Reading an antibody interface with a response regulator receiver protein

A lysine at the start of a helix reaches from the target into a cluster of acidic antibody side chains. That target is a response regulator receiver protein from the Terrabacteria group, possibly a single domain of it, and the binder is an antibody Fv.

Target sequence: MLVPNHSPLILVVEDAPDNQVLVEQVFQDSGYQVTCIQDGQAALDWLETNHPNLILLDLSLPEIDGWEVARQLKASDRTAQIPIIAVTAHAMKGDKESAIASGCDDYLTKPLDIDLLEACVKLWLDKQWEEDS

Starting design: VH: QVQLQESGAELMKPGASVKLSCKTSGYNYPNYDIEWLKQRPGHGLEWVGEIDPALNIIKYNEKFKGRATFTADTSSNMAYMQLSSLTTEDSAIYYCARIDYKPMILESYWGQGTSVTVSS VL: DIVMTQSPSSLSVSAGEKVTLSCKSSQSLLNEPGNLNNVAWYQQKPGQAPKLLIYGASTRASGVPDRFTGSGSGTDFTLTISSVQAEDLAVYYCQNRFTDTLTFGAGTKLELK

Folding the sequences together gives this model.
């Protein structure tokens, strides 16, 4: 909206189809480009050659631990600056702190509140724009 | 630079109410919780509760529920704690603090403490 | 509520000595999915507000000297000061950060002989 001719690209790492559809629709209605990947290792592989503006990361992924995905991305200079918003069903204080300790920048709980999802993503994309300007 | 600046010392009578303030600066206040803590001589630190200024989500230590009230004014970067029905056991230093993770790093910023004295 | 039990309640040592402070929680503070013990240690010098020393049971906060080491997992946590210095005179608190009620231990007071 504020902005250059480019639409921001959001990587969504989520294995539940209903959540993927919801997130895709919300972000497309907001004018964002969306790539959905169901598997944490596939997401890491995709990030070897692609650079999204924001990552929405389900911590409850099968196969590879979403917590470990966050740690790996923040440990690499190439991906460390990309905002990561964690998504999880767990709401205890320790769950939020552990997500952020793993490298996530922010945290959303399931079931996803559409308004909060939009606000959180916009907040972190606006930070990205300020740094690039 | 992150700073939390607390209000001055209070002399109170039993049964009264006191309202303590905490002015924040040097960071985006709504993005971080404010913790309130009580410290009596010989009793260590006691968590009173916390407020999320953006969402106005408040959690109280059960010991203080019903007597403590937290508010936040994000336009003025102020957090407040009101404590009612004061007794001499409420005589303490009260801190406001920001104790939150940034990614991978826990940070802790404390006010200077407000002394509250309750005497008959 | 989680109870955090610290021992000893006070300790008097000479400069240069190694000290070990204990903190035990009534429930496990290990966040298993995140593999993080949600525990912090604070130092409070006389007349000052507390200062964060250790978080995640074992990670030193910024600016904290290497002589401070946190360890432990689950319910048993330890703060070790390898060579106590005069400026280490303080009360040390552990804190549960796992549950929504963020309880502290009663503190260990460190005095120098």
């Amino acid at each position: 909206m504020l902005v250059p001719n480019h639409s921001p690209l959001i990587l969504v790492v989520e294995d539940a189809p209903d959540n993927q559809v919801l997130v895709e629709q919300v972000f497309q209605d907001s004018g964002y480009q969306v790539t959905c990947i169901q598997d944490g290792q596939a997401a890491l592989d995709w990030l070897e050659t692609n650079h999204p503006n924001l990552i929405l990361l389900d911590l409850s992924l099968p196969e590879i631990d979403g917590w470990e995905v966050a740690r790996q991305l923040k440990a690499s200079d190439r991906t460390a600056q990309i905002p990561i918003i964690a998504v999880t069903a767990h709401a205890m204080k320790g769950d939020k702190e552990s997500a952020i300790a793993s490298g996530c920048d922010d945290y959303l709980t399931k079931p996803l509140d559409i308004d909060l999802l939009e606000a959180c993503v916009k907040l972190w994309l606006d930070k990205q724009w300020e740094e690039d300007s | 630079q992150v700073q939390l600046q607390e209000s001055g010392a209070e002399l109170m009578k039993p049964g009264a109410s006191v309202k303590l303030s905490c002015k924040t600066s040097g960071y985006n206040y709504p993005n971080y919780d404010i913790e309130w803590l009580k410290q009596r001589p010989g009793h260590g630190l006691e968590w009173v509760g916390e407020i999320d200024p953006a969402l106005n989500i408040i959690k109280y230590n059960e010991k203080f529920k019903g007597r403590a009230t937290f508010t936040a004014d994000t336009s003025s970067n102020m957090a407040y704690m009101q404590l009612s029905s004061l007794t001499t056991e409420d005589s303490a230093i009260y801190y406001c603090a920001r104790i939150d993770y940034k990614p991978m790093i826990l940070e802790s910023y404390w006010g200077q403490g407000t002394s509250v004295t309750v005497s008959s | 509520d989680i109870v955090m039990t610290q021992s000893p309640s006070s300790l008097s040592v000479s400069a240069g000595e190694k000290v070990t402070l204990s903190c035990k929680s009534s429930q496990s503070l290990l966040n298993e999915p995140g593999n993080l013990n949600n525990v912090a240690w604070y130092q409070q010098k006389p007349g000052q507000a507390p200062k964060l020393l250790i978080y995640g049971a074992s990670t030193r906060a910024s600016g904290v000297p290497d002589r401070f080491t946190g360890s432990g997992s689950g319910t048993d946590f330890t703060l070790t000061i390898s060579s106590v210095q005069a400026e280490d005179l303080a009360v040390y608190y552990c804190q549960n950060r796992f549950t929504d009620t963020l309880t502290f231990g009663a503190g260990t007071k460190l005095e120098l002989k």

Every structure and effect here comes from comparing computed models, with nothing measured. Antibody residues are marked heavy or light, unmarked residues belong to the target, and numbering is sequential along each chain. Each mutant is made from and compared with the parent, the best design so far, and its swaps carry forward only if it replaces that parent.

Heavy Tyr101 lies against Glu97, Ile100 and Ala101, light Arg97 forms a salt bridge with Glu97, and light Phe98 shares a backbone hydrogen bond with Gly94. Does a mutant with heavy Tyr101Phe, light Arg97Lys and light Phe98Val gain or lose affinity? It is predicted to lose a great deal. No reliable pose emerges to explain why, though two swaps look conservative.

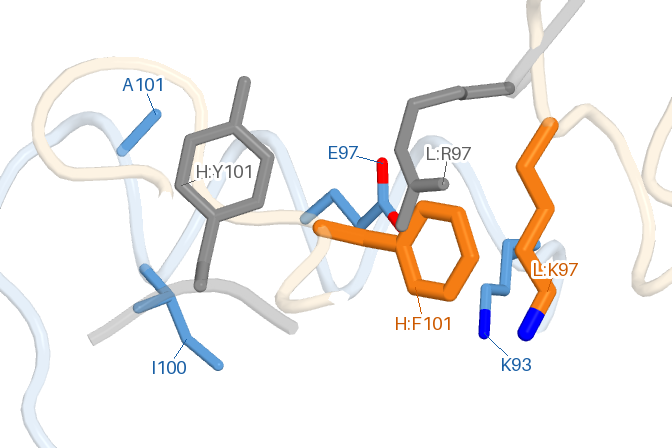
Heavy Tyr101Phe and light Arg97Lys are overlaid on the parent's pose near Lys93, Glu97 and Ile100, with old side chains gray, new ones orange and target residues blue. Dashes in these pictures mark polar contacts in a single prediction; the text counts only contacts that most of the models share.

Heavy Asp33 pairs with Lys93, light Leu36 rests on Ser98, and heavy Asp52 and heavy Leu106 lack stable contacts. Would you keep or cut heavy Asp33Glu, heavy Asp52Arg, heavy Leu106Arg and light Leu36Glu? Keep them; predicted binding improves, and this becomes the parent. In a shifted pose, heavy Glu33 holds Lys93 and hydrogen-bonds to Tyr107, heavy Arg52 pairs with Asp106, heavy Arg106 grazes Ala101, and light Glu36 hydrogen-bonds to Ser98. Together, these polar matches may outweigh losses such as heavy Glu35's bridge to Lys93.

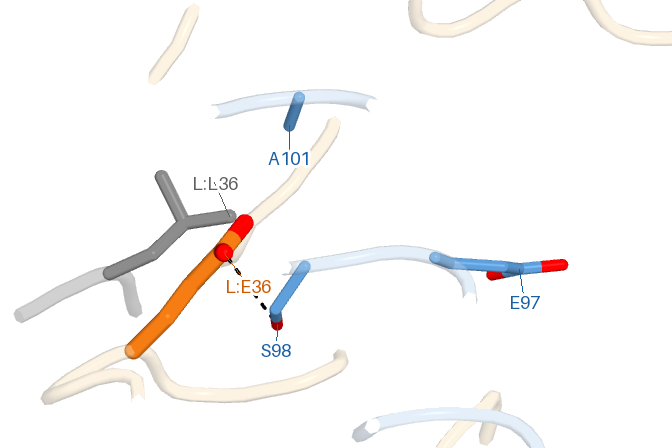
Light Leu36Glu is shown beside Glu97, Ser98 and Ala101.

Heavy Ala54 touches Leu123, heavy Lys102 pairs with Asp105, and light Phe98 and light Asp100 lie near Met92 and Lys93. How is binding affected by heavy Ala54Lys, heavy Lys102Trp, light Phe98Arg and light Asp100Met? Very negatively, in the prediction. The antibody cannot be placed reliably, perhaps because a salt bridge is removed and positive charge added near Lys93.

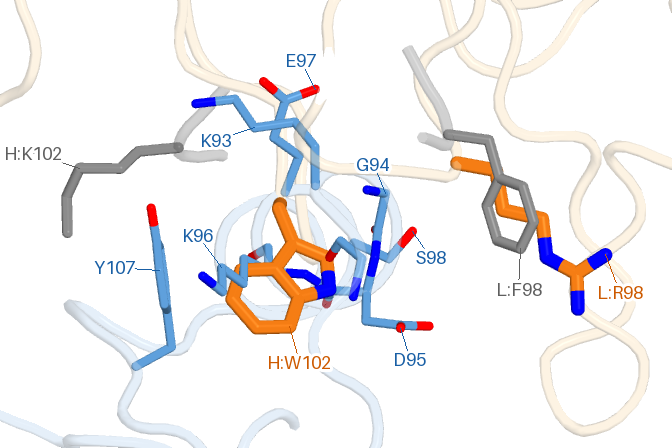
Heavy Lys102Trp and light Phe98Arg are overlaid on the parent's pose with Met92 through Ser98.

Heavy Leu55 sits against Leu116, Ala119 and Leu123, and heavy Pro103 against Ala101 and Gly103. Light Tyr55 grazes Ala101, while light Leu102 touches Lys93. What is your verdict on heavy Leu55Ala, heavy Pro103Asp, light Tyr55Trp and light Leu102Lys? They are computed to be strongly detrimental. With no dependable pose, lost hydrophobic contact and repulsion from Lys93 remain guesses.

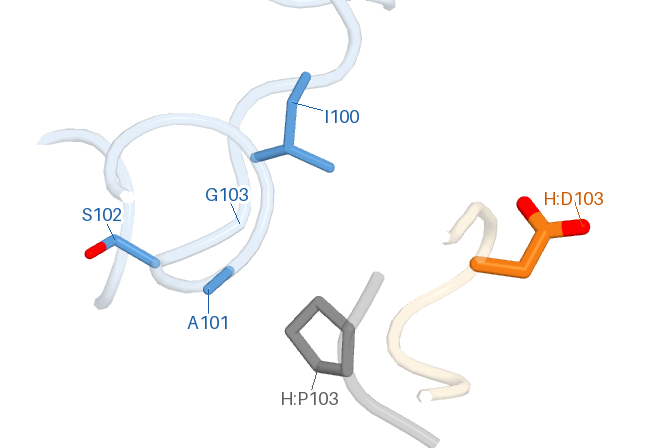
Heavy Pro103Asp is overlaid on the parent's pose beside Ile100 through Gly103.

Heavy Leu55 covers that same hydrophobic patch, and light Asn38 touches Gly94 and hydrogen-bonds to Ser98. Does affinity rise or fall with heavy Leu55Arg and light Asn38Ala? Predicted affinity falls steeply, and no convincing complex forms. Arginine probably suits the nonpolar patch poorly, and alanine's side chain cannot hydrogen-bond.

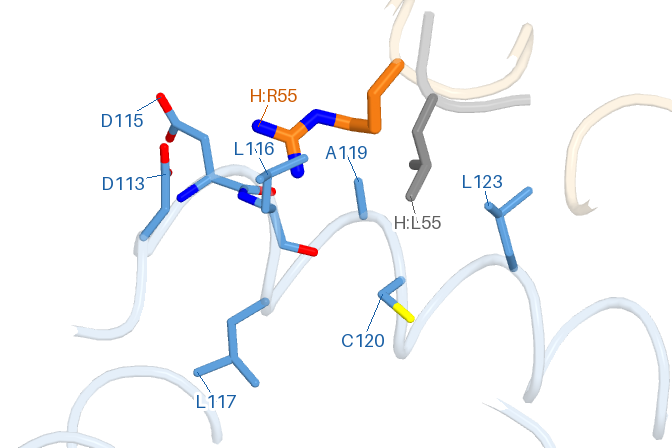
Heavy Leu55Arg is overlaid on the parent's pose near Leu116, Ala119 and Leu123.

Heavy Tyr27 brushes Glu131, and light Leu102 leans on Lys93. Should heavy Tyr27Trp and light Leu102Trp be kept or cut? Kept; modelled binding improves, making this the parent. Heavy Trp27 lies along the target's tail at Trp129, Glu130, Asp132 and Ser133, while light Trp102 stays on Lys93. Heavy Tyr29 also gains Trp124, so broader packing may offset the lost bridge from heavy Glu33 to Lys93.

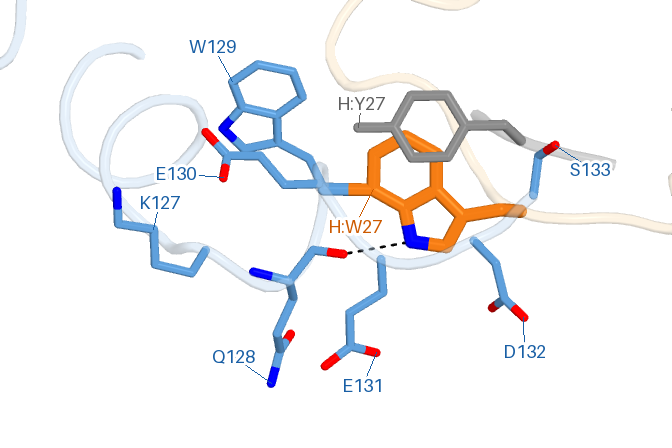
Heavy Tyr27Trp is shown with Lys127 through Ser133.

Heavy Asn31 hydrogen-bonds to Asp105's backbone and touches Trp124, heavy Glu50 pairs with Lys93, light Glu36 now only skims the helix around Ser98, and light Thr99 touches Met92. How do heavy Asn31Phe, heavy Glu50Leu, light Glu36Pro and light Thr99Lys affect binding? It is expected to weaken greatly. The pose is uncertain, but depriving Lys93 and Asp105 of polar partners is a plausible cause.

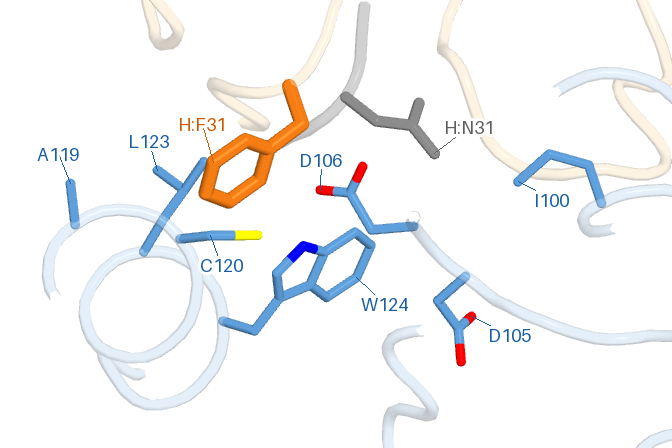
Heavy Asn31Phe is overlaid on the parent's pose near Asp105, Asp106 and Trp124.

Heavy Tyr101 hydrogen-bonds to Glu97 and touches Lys96 and Ile100, heavy Pro103 meets Gly103 and Asp105, and light Glu36 and light Thr99 sit as before. What is the verdict on heavy Tyr101His, heavy Pro103Tyr, light Glu36Phe and light Thr99Phe? Highly detrimental, as modelled. Light Phe36 settles against Ser98 and Ala101, but heavy His101 retains only Ile100, and heavy Tyr103 and light Phe99 make glancing contacts. The heavy loop probably fits less closely.

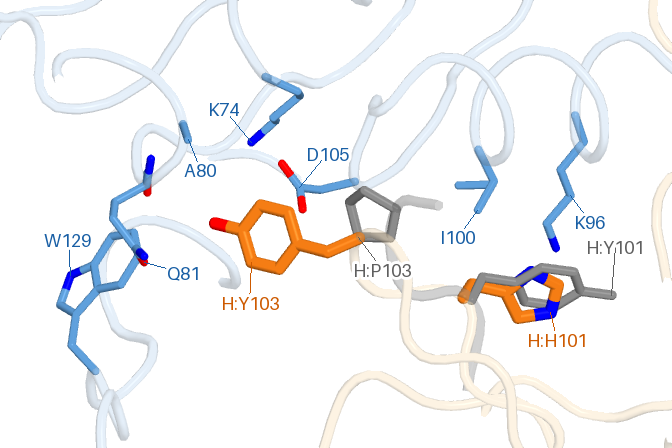
Heavy Pro103Tyr and heavy Tyr101His are shown with Lys74, Lys96, Ile100 and Asp105.

Heavy Ile99 has no lasting contact, heavy Met104 grazes Ile100 and Ala101, and light Trp102 touches Lys93. Is affinity gained or lost with heavy Ile99Thr, heavy Met104Phe and light Trp102Leu? A gain is predicted, and this mutant becomes the parent. Heavy Phe104 nestles against Lys74, Ser102 and Gly103, with a backbone hydrogen bond to Ile100. Heavy Thr99 stays out of steady contact, light Leu102 touches Lys93, and heavy Glu33 regains its Lys93 bridge. The ring may seat its loop better, though no mutant isolates that swap.

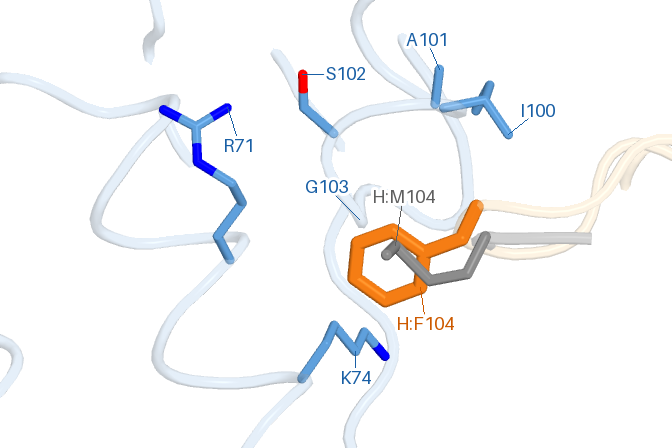
Heavy Met104Phe is shown with Lys74, Ile100, Ser102 and Gly103.

Heavy Phe104 occupies that niche, heavy Tyr29 touches Trp124, and light Phe98 bonds to Gly94's backbone. Would you keep or cut heavy Tyr29Phe, heavy Phe104Leu and light Phe98Leu? Cut them; computed binding is much worse. Light Leu98 preserves backbone bonding, but both heavy positions lose steady contact, making them the likelier cause.

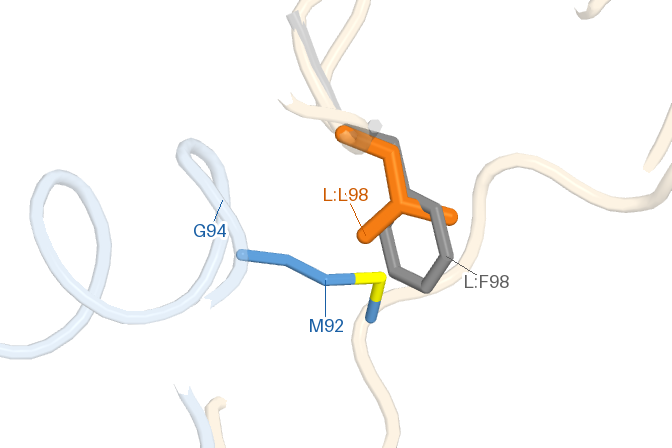
Light Phe98Leu is shown beside Met92 and Gly94.

Heavy Leu55 now covers Leu116, Ala119 and Cys120, while heavy Phe104 lies by Gly103. How does binding respond to heavy Leu55Thr and heavy Phe104Leu? It drops sharply in the model. The pose shifts, heavy Thr55 meets Asp113 instead, and heavy Leu104 disengages, suggesting that these smaller side chains cannot hold the same surfaces.

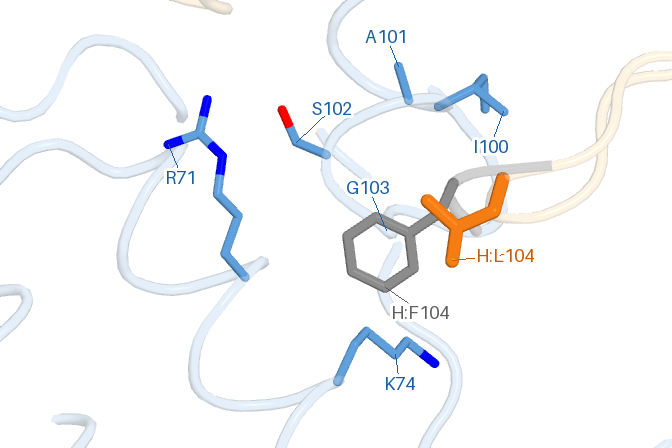
Heavy Phe104Leu is shown with Lys74, Ile100 and Gly103.

Heavy Arg52 pairs with Asp106 despite nearby Lys96, and heavy Pro103 touches Lys74, Gly103 and Asp105. Your verdict on heavy Arg52Tyr and heavy Pro103Val? Severely detrimental, by prediction. The antibody moves, heavy Tyr52 only brushes Thr109 and Leu116, and heavy Val103 keeps just Asp105. Both the salt bridge and proline's rigidity may matter.

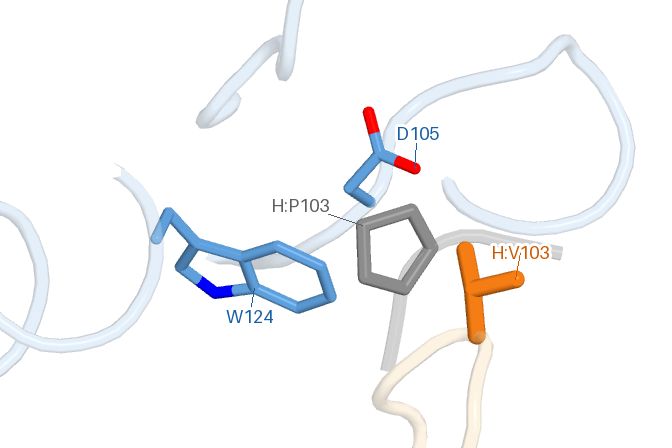
Heavy Pro103Val is shown near Asp105 and Trp124, with the parent overlaid on the mutant's pose.

Heavy Asn28 has no regular partner, heavy Glu33 bridges Lys93 and Lys96, and light Pro33 rests on Trp67. Do heavy Asn28Asp, heavy Glu33Asp and light Pro33Val raise or lower affinity? They lower predicted affinity greatly. Heavy Asp28 remains free, heavy Asp33 keeps the bridges, and light Val33 adds Asp95 and Ser98, so local contacts do not explain it. A shift that pulls heavy Tyr29 and heavy Pro30 off Trp124 might.

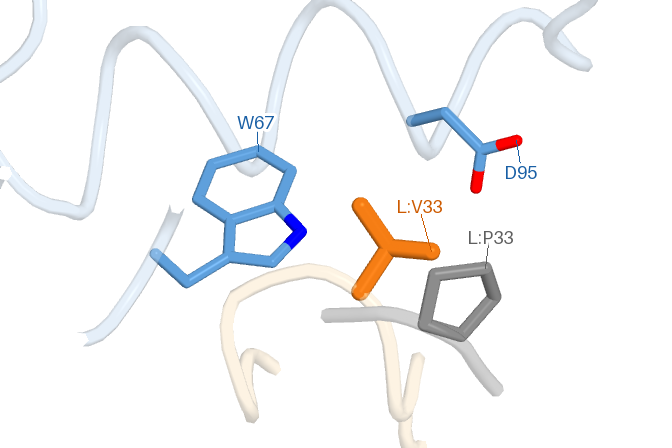
Light Pro33Val is shown beside Trp67 and Asp95.

Heavy Asn31 hydrogen-bonds to Lys96 and Asp105's backbone, heavy Glu33 holds Lys93 and Lys96, and heavy Pro103 lies over Gly103. Are heavy Asn31Thr, heavy Glu33Arg and heavy Pro103Asn swaps to keep or cut? Cut; expected binding worsens drastically. No trustworthy pose results, possibly because arginine repels the lysines.

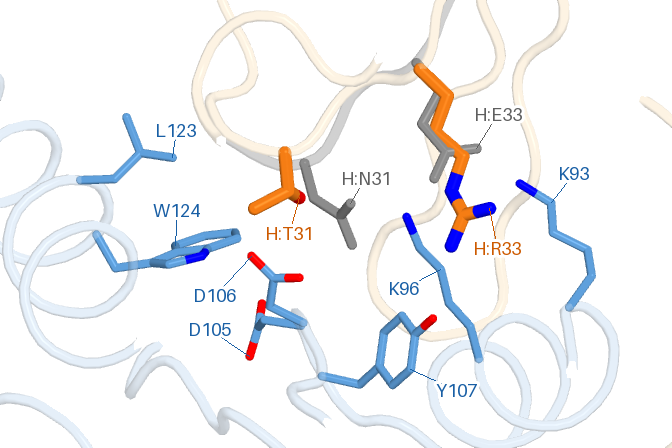
Heavy Asn31Thr and heavy Glu33Arg are overlaid on the parent's pose near Lys93, Lys96 and Asp105.

Heavy Pro30 touches Leu123, Trp124 and Lys127, heavy Arg52 pairs with Asp106, heavy Leu55 covers the Leu116 patch, and light Asn31 hydrogen-bonds to Gly94 and Asp95. How is binding affected by heavy Pro30Lys, heavy Arg52Ile, heavy Leu55Asp and light Asn31Phe? Very negatively, as computed. Heavy Lys30 keeps only Leu123, heavy Ile52 grazes Lys96, and heavy Asp55 loses contact. Light Phe31 trades hydrogen bonds for packing against Trp67 and Asp95, apparently too little compensation.

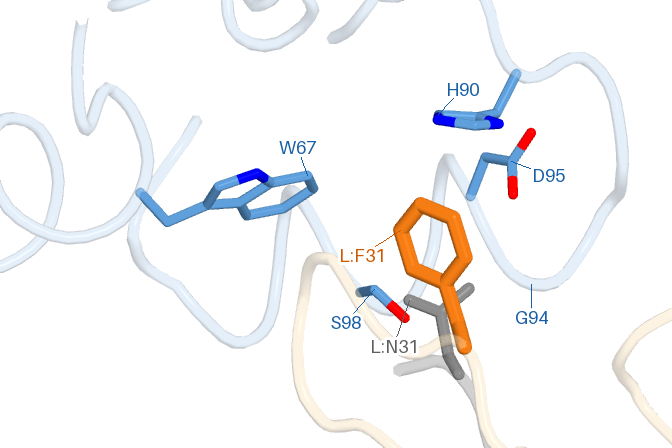
Light Asn31Phe is shown with Trp67, Gly94, Asp95 and Ser98.

With heavy Leu55 on the Leu116 patch and heavy Phe104 by Gly103, how do you judge heavy Leu55His and heavy Phe104Leu? They are predicted to be very detrimental. Heavy His55 retains only Leu116, and heavy Leu104 merely brushes Trp129, which suggests poorer packing at both sites.

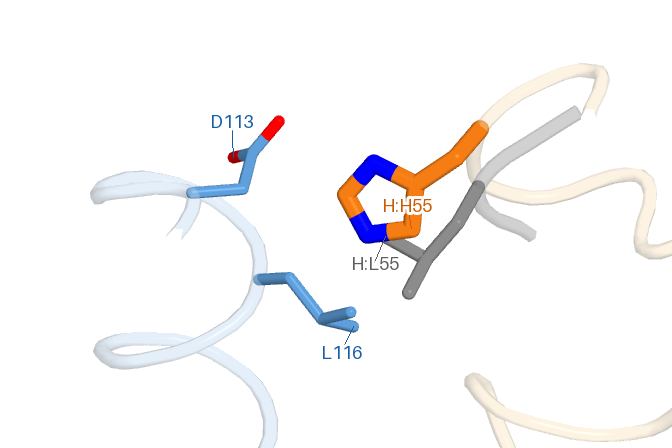
Heavy Leu55His is shown near Asp113 and Leu116, with the parent overlaid on the mutant's pose.

Light Arg97 pairs with Glu97, and both it and light Phe98 bond to Gly94's backbone. Does a mutant with light Arg97Lys and light Phe98Val gain or lose affinity? It loses predicted affinity. Light Lys97 sits near the like charge of Lys96, and light Val98 touches Lys93. The Glu97 bridge and Gly94 bonds disappear, as do the Lys93 bridges from heavy Glu33 and heavy Glu50, so the swaps probably disturb a shared polar network.

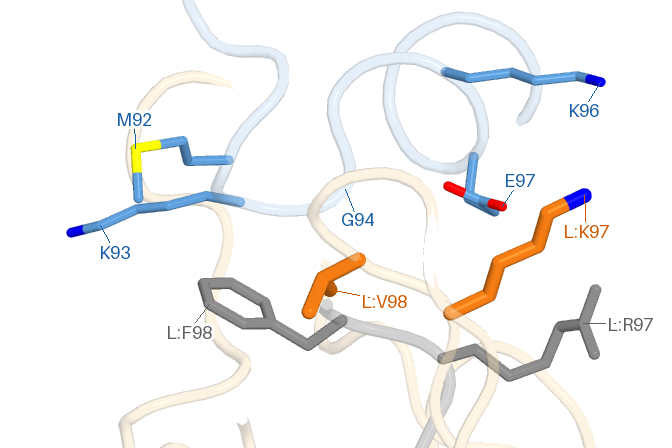
Light Arg97Lys and light Phe98Val are shown with Lys93, Gly94, Lys96 and Glu97.

The best design is the standing parent, predicted to bind far better than the start through a confidently modelled interface. Its heavy chain carries Tyr27Trp, Asp33Glu, Asp52Arg, Ile99Thr, Met104Phe and Leu106Arg, and its light chain carries Leu36Glu.

Final design: VH: QVQLQESGAELMKPGASVKLSCKTSGWNYPNYEIEWLKQRPGHGLEWVGEIRPALNIIKYNEKFKGRATFTADTSSNMAYMQLSSLTTEDSAIYYCARTDYKPFIRESYWGQGTSVTVSS VL: DIVMTQSPSSLSVSAGEKVTLSCKSSQSLLNEPGNENNVAWYQQKPGQAPKLLIYGASTRASGVPDRFTGSGSGTDFTLTISSVQAEDLAVYYCQNRFTDTLTFGAGTKLELK

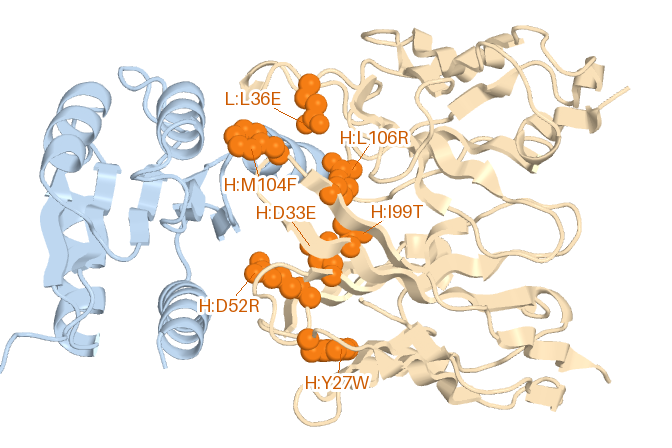
The final complex shows the target in pale blue, the binder in pale orange, and side chains changed from the start as orange spheres.

For this target, the predictions favor matched charges at the center: heavy Glu33 and heavy Glu50 facing the Lys93 and Lys96 region, heavy Arg52 facing Asp106, and light Arg97 and heavy Arg106 facing Glu97. Hydrogen-bonding side chains surround them, with heavy Tyr101 at Glu97, heavy Asn31 at Asp105, and light Asn31, light Glu36 and light Asn38 along Gly94 to Ser98.

At the edges, they favor nonpolar packing: aliphatic heavy Leu55 on the Leu116 patch, aromatic heavy Phe104 and rigid heavy Pro103 near Gly103, and heavy Tyr29 and heavy Pro30 on Trp124. They disfavor mutants that add positive charge near Lys93, make heavy position 55 small or polar, put leucine at heavy position 104, or replace heavy Pro103. Because the swaps always come in groups, each single-position preference remains an inference.